A binder to CoA pyrophosphatase from Alphaproteobacteria faced a mixed chemical problem. The site combined strands and loops, with aromatic rings lying among charged side chains and exposed backbone. Covering a ring can be favorable, but covering a polar group strips it of water, a cost usually repaid only by a well-placed partner.

Target sequence: MYDWIKTAVAPMSAGRKGFRSDFDLNPSVRGKTVKPFQGRKAAVLVPIIHRDEGYSILLTQRTDDLPTHAGQVSFPGGKIDPVDRSAQDAALREAWEEIGLQSDYVDIIGTLDTYETSTGFEVSPFVGVVQEGFLLNPDPSEVAEVFELPFDVFLNPENHQIHSREYQGIERFFYVIPFKDFYIWGATAAMLVNFYEMLMAAPVQKKA

Starting design, a helical minibinder of 75 residues: SLERRLVDQIFRLHRRGVDEYMFGVYQAQAVVAYLGRSARAREILREYRDDIEEMLRSPNPDYREVARHLAELAR

Structure prediction before any mutation:
Amino acid sequence: MYDWIKTAVAPMSAGRKGFRSDFDLNPSVRGKTVKPFQGRKAAVLVPIIHRDEGYSILLTQRTDDLPTHAGQVSFPGGKIDPVDRSAQDAALREAWEEIGLQSDYVDIIGTLDTYETSTGFEVSPFVGVVQEGFLLNPDPSEVAEVFELPFDVFLNPENHQIHSREYQGIERFFYVIPFKDFYIWGATAAMLVNFYEMLMAAPVQKKA
Amino acid sequence: SLERRLVDQIFRLHRRGVDEYMFGVYQAQAVVAYLGRSARAREILREYRDDIEEMLRSPNPDYREVARHLAELAR
């Protein structure tokens, strides 16, 4: 499992498309806005936990009281600040601020493809394996709950649902991954589907 | 249940209104899409007819549209 993940997220992995976006499911709306990008850069951590039962990903349920992303399920992460040394450092800083995960416990092993949101963000996802002995200290002002998504859930393509909504006369499509009492949708679900695609394209696959 | 929590969330997003911006509306719209696929959610929404009627009068046109979809589901 570890070697398979590391191969899949390596810089020259076979499953890379270079750039993914909200427009991948909505090609008819690409290029129809005057300024589809506003140069907003964000970074997220994809924190992988090795449990006795298998591998999982840490995700957060945001509080309903936030100015942004209220009530959404998301990876730890946020905007890249001018003082961050890199996008990777931004992802690690945000994980520490939001859930108390210290960077000394995180081994960054690669990345997912960069993800463009329809809201003008370019998201850099960093894949990190979390070492044994880590502690969490979620900030209750930002995070209602931290939970683990088992690999088996997003590795099952039957869980990759496509839903739609209409907005301003245009039907918009987005991914949904159902899991317990969590509604994983939009960019978060899409990055999980992208991770699945990168894993399936890797030349060496591990047994479950 | 996830359905009841998501229904409650729509009305909380609308009523709190403190940070009225696109993300809250997008969350509410995504929840409506989820609820439309669930027979259980339609039954639950019938319990919220007063809340739906209140939101139909929202000053925010995006939440009025959300309320119209919820009203259809609660039929």

Every structure and binding outcome described here came from computation, and none from experiment. Each mutant carried one substitution in the binder and was compared with the best design so far, from which it was made.

## Mutant 1: Q9->M

In helix 1 of the binder, Q9 formed hydrogen bonds to target D64 and to the backbone of target G71. Replacing it with methionine reduced predicted binding, and the mutant could not be placed reliably on the target. Methionine has a similar length but no amide, so the loss of those bonds probably went uncompensated in this setting.

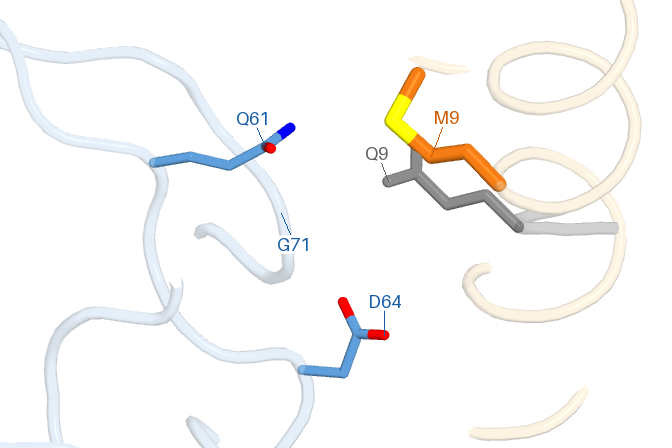
Q9->M beside target Q61, D64 and G71, with the old side chain in gray, the new one in orange and target residues in blue. Only one of the repeated predictions is pictured each time, with dashes for its possible hydrogen bonds; some don't hold up in repeat predictions, and the text doesn't count them.

## Mutant 2: D19->W

Tryptophan replaced D19, a binder loop residue that only grazed target P67. The result was a predicted loss, with no well-defined complex. So faint a contact did not explain the outcome, although a bulky ring may have disturbed the loop's shape.

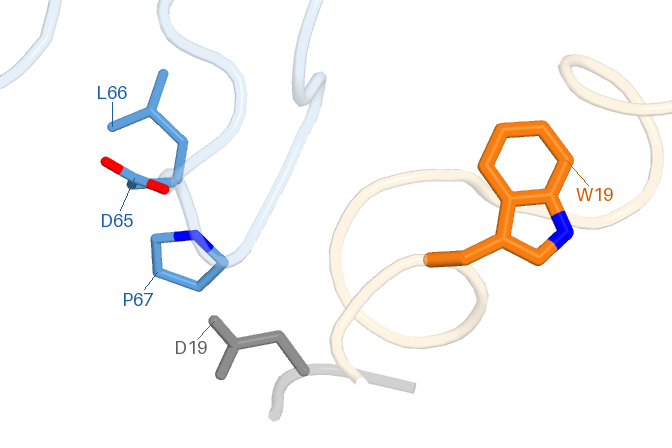
D19->W overlaid on the earlier design's pose, near target D65, L66 and P67.

## Mutant 3: R5->Y

R5, in helix 1, donated a hydrogen bond to the backbone of target D181. Its substitution by tyrosine was predicted to be deleterious, and the starting design was retained. The binding geometry became uncertain, perhaps because a rigid phenol could not reach the backbone as the long, flexible arginine had.

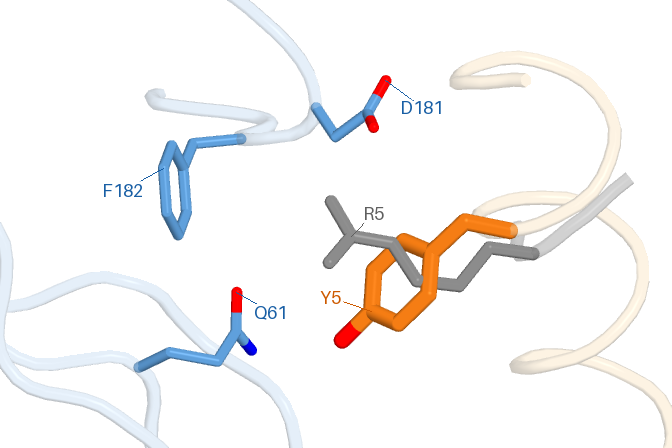
R5->Y superimposed on the earlier design's pose, with target Q61, D181 and F182.

## Mutant 4: Y26->Q

In helix 2, Y26 rested against target T119. When it became glutamine, predicted affinity increased, and the substitution was carried forward. Q26 made only glancing contact with target S118, T119 and W185. Elsewhere, binder E20 met target T68, while some packing was lost, including that of binder A30 against target F174. The contacts gave no clear reason for the gain, though a smaller polar side chain may have suited the hydroxyl-bearing target loop.

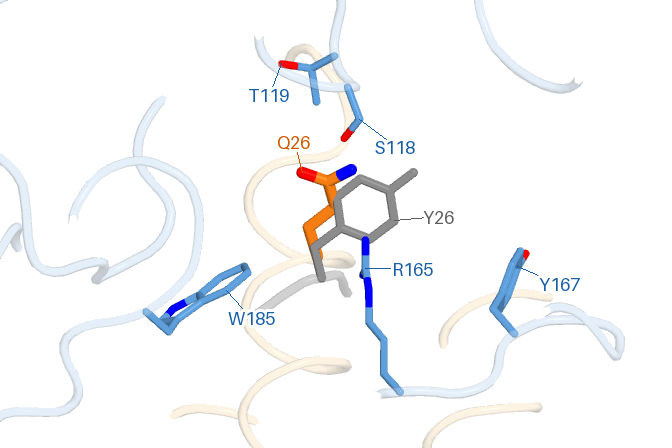
Y26->Q among target S118, T119, R165, Y167 and W185.

## Mutant 5: V31->Y

V31 of helix 2, which touched target Y183, was changed to tyrosine. Predicted binding was improved, and this became the best design so far. Y31 reached both Y183 and W185 of the target, and binder Q27 gained hydrogen bonds to target Q72 and the backbone of target A70. Helix 1 contacts also shifted, with binder Q9 losing its bond to target G71. The larger ring probably covered the aromatic patch more fully and may have helped seat Q27.

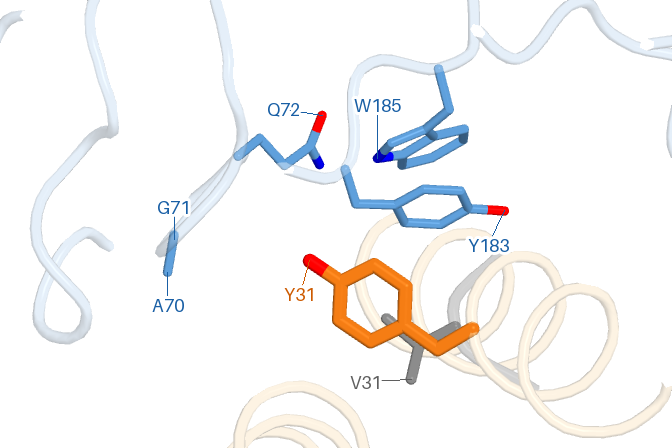
V31->Y with target A70, G71, Q72, Y183 and W185.

## Mutant 6: L2->V

Near the start of helix 1, L2 lay against target D181 and Y183. Shortening it to valine brought a predicted loss. V2 still touched D181 but no longer reached Y183, and a new contact between binder Y21 and target R40 did not compensate. Leucine's extra length apparently mattered for reaching the ring.

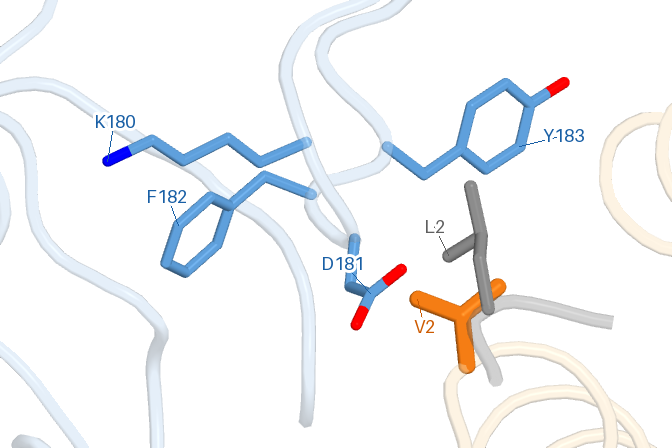
L2->V next to target K180, D181, F182 and Y183.

## Mutant 7: L2->E

The same leucine, still in contact with target D181 and Y183, was next exchanged for glutamate. Predicted affinity decreased sharply, and no dependable bound arrangement emerged. A carboxylate would probably be repelled by D181 and make a poor cover for Y183. Together with the valine result, this suggested a need for both reach and nonpolar character.

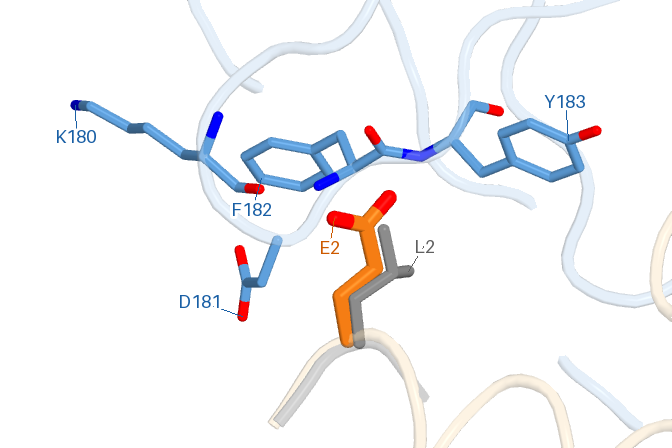
L2->E laid over the earlier design's pose, beside target K180, D181, F182 and Y183.

## Mutant 8: Q9->M

Methionine was again substituted for Q9, which in the best design so far lightly brushed target Q61, D64 and G71. The substitution was predicted to be beneficial and was kept. M9 settled against target D64 and A70, and binder Q29 gained a hydrogen bond to target R165. The contrast with mutant 1 probably reflected context: with Q26 and Y31 in the binder, Q9 had already lost its hydrogen bonds, so methionine could add packing at little cost.

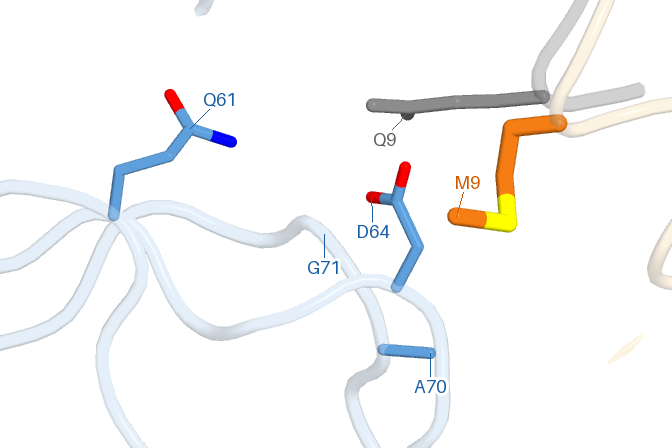
Q9->M amid target Q61, D64, A70 and G71.

## Mutant 9: Y34->R

Arginine took the place of Y34, a helix 2 residue that leaned on target Y183. A large predicted loss followed, leaving the binder's position unresolved. Although arginine can stack on aromatic rings, its charge and flexibility probably made it a poor replacement for tyrosine's broad, neutral face.

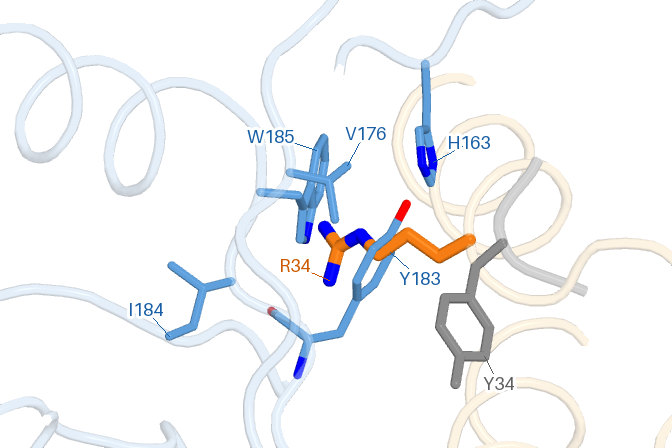
Y34->R mapped onto the earlier design's pose, with target H163, V176, Y183 and W185.

## Mutant 10: F23->G

F23, in the loop before helix 2, contacted target F37, T68 and T119. Removing its side chain by substitution with glycine improved predicted binding, and G23 was carried forward. It had no persistent contact with the target. Binder Y21 and M22 lost their contacts with target F37 and Y167, respectively, while binder D62 gained one with Y167. These changes did not readily explain the gain, but glycine's backbone freedom may have let the helices settle more favorably.

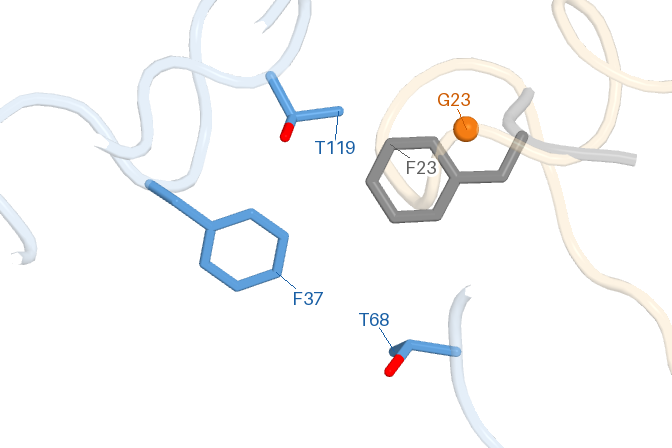
F23->G near target F37, T68 and T119.

## Mutant 11: R16->V

From helix 1, R16 hydrogen-bonded to the backbone of target D64 and L66. With valine in its place, predicted binding was greatly reduced. V16 made no lasting target contact, although binder Y21 met target R40 and binder Q26 bonded to target S118. A short hydrocarbon could supply neither hydrogen bonds nor positive charge, so the binder probably lost an anchor on this acidic loop.

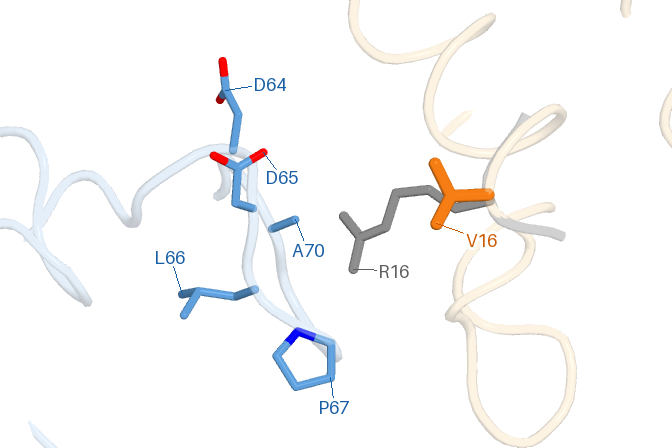
R16->V alongside target D64, D65, L66, P67 and A70.

## Mutant 12: A33->R

A33 of helix 2, in marginal contact with target S164 and F174, was enlarged to arginine. This was predicted to be strongly deleterious, and no convincing complex was obtained. Light contact need not mean spare room, and arginine may have crowded the target's strands.

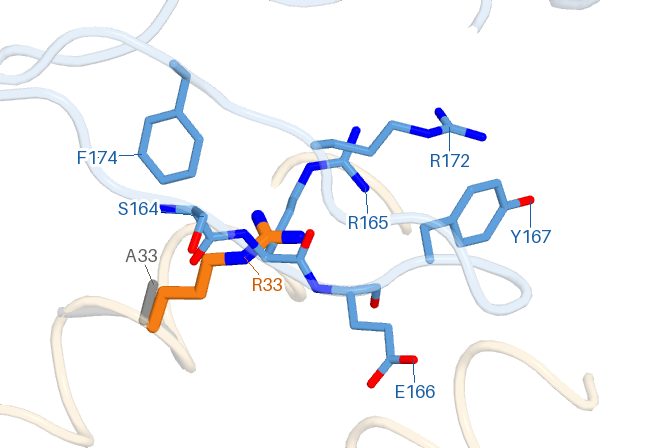
A33->R overlaid on the earlier design's pose, near target S164, R165, R172 and F174.

## Mutant 13: A30->L

Leucine was introduced at A30, which sat against target F174 and W185 while its backbone, in helix 2, hydrogen-bonded to target Y183. Predicted affinity decreased steeply. The mutant had no reliable placement, which suggested that the space between the rings admitted a methyl group but not a branched chain.

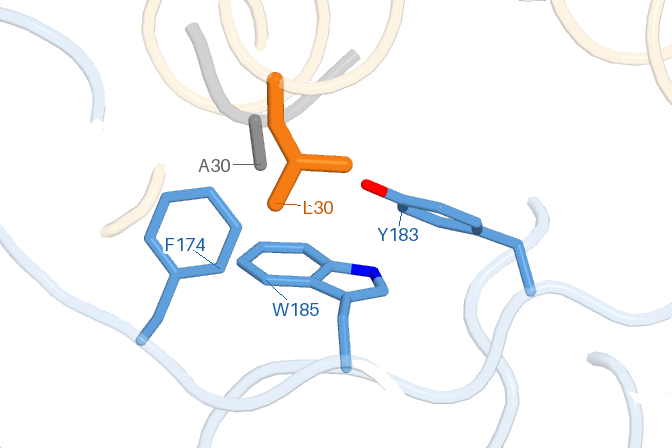
A30->L with target F174, Y183 and W185.

## Mutant 14: Q27->H

Q27 in helix 2 lay against target Q72 and W185, forming hydrogen bonds to Q72 and the backbone of target A70. Histidine at this position produced a large predicted loss, and the binding mode became uncertain. Histidine can also donate and accept hydrogen bonds, but its ring probably could not reproduce the reach and geometry of the amide.

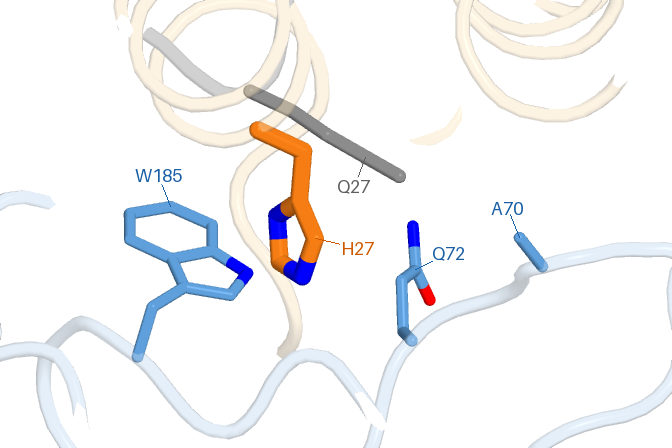
Q27->H beside target A70, Q72 and W185.

## Mutant 15: Q29->V

Valine replaced Q29, a helix 2 residue that hydrogen-bonded to target R165 and touched both it and target Y167. The outcome was a predicted gain, and the substitution was retained. V29 kept the packing without the hydrogen bond. Binder V32 now met target R165 as binder Q26 left it, binder A33 rested on target F174, and binder R16 formed a salt bridge with target D65. A compact nonpolar side chain may have allowed the helix to lie closer to the strands.

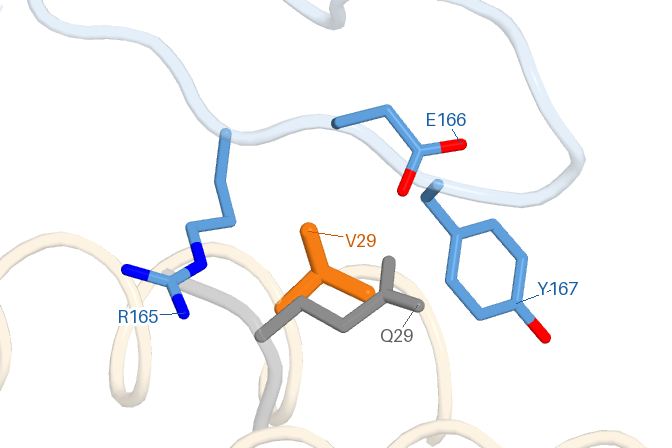
Q29->V next to target R165, E166 and Y167.

## Mutant 16: A30->F

Binder A30, still touching target F174 and W185 and bonded through its backbone to target Y183, was changed to phenylalanine. Predicted binding was severely reduced, with no trustworthy geometry for the complex. As with leucine, excess bulk was the likely cause, since an aromatic ring needs room before it can stack.

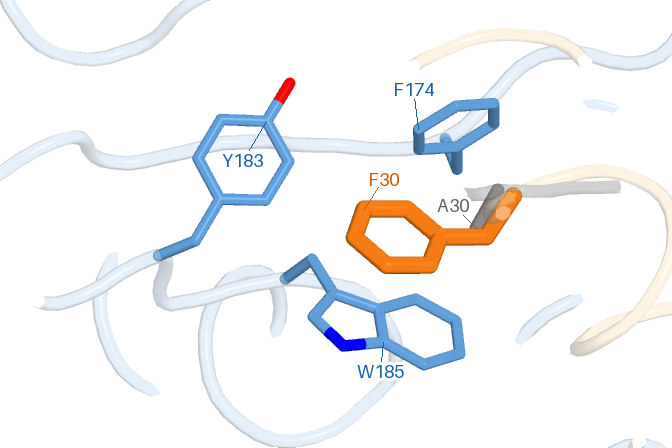
A30->F among target F174, Y183 and W185.

## Mutant 17: Q27->M

Methionine was tried at binder Q27, which had kept its hydrogen bonds to target A70 and Q72 and its contact with target W185. The substitution was predicted to be highly deleterious, and the binder found no well-supported position. Methionine offered similar length without the polar groups, whereas histidine had offered polar groups in another shape. The site apparently required both features of glutamine.

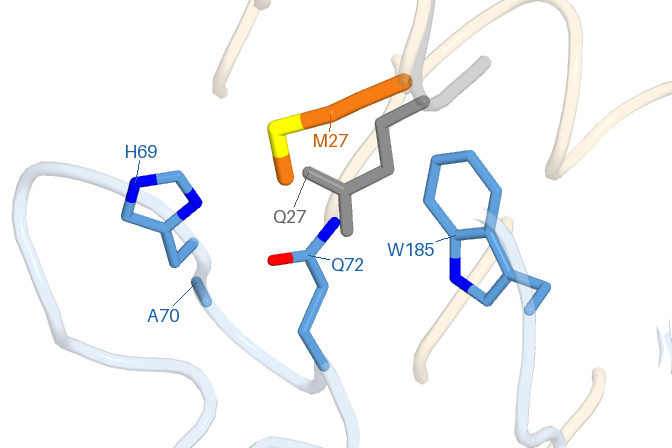
Q27->M near target H69, A70, Q72 and W185.

## The resulting design

Mutant 15 was the best design overall. It combined Q9->M, F23->G, Y26->Q, Q29->V and V31->Y, had a confidently modelled interface, and showed a large predicted gain over the starting design.

Final sequence: SLERRLVDMIFRLHRRGVDEYMGGVQQAVAYVAYLGRSARAREILREYRDDIEEMLRSPNPDYREVARHLAELAR

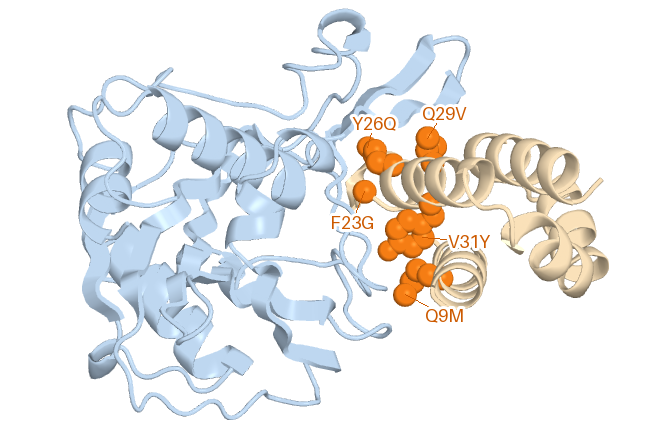
The whole final complex, with the target in pale blue, the binder in pale orange and the side chains that differ from the start as orange spheres.

## What the predictions favored

The predictions favored a binder whose helix 2 fitted closely against target F174, Y183 and W185. This meant alanine at binder positions 30 and 33, tyrosine at 31 and 34, and glutamine at 27 to bond with target A70 and Q72. Valine suited position 29, against target R165 and Y167. Binder R37 and the helix 4 residues D62, E65 and H69 also engaged the target between H163 and Q168, although no substitution tested them.

On helix 1, the preferred residues were leucine at 2 to reach target Y183, and arginines at 5 and 16 to bond with the backbone of the target's acidic loops. Methionine was favored at 9 only once glutamine there had lost its hydrogen bonds. Near target T119, glycine at binder position 23 and glutamine at 26 were preferred to the original aromatic rings.

The substitutions to avoid, by these predictions, were above all added bulk at binder positions 30 or 33, an acid at 2, arginine at 34, and loss of the hydrogen-bonding groups at 16 or 27. Valine at 2, tyrosine at 5 and tryptophan at 19 carried smaller but clear predicted costs.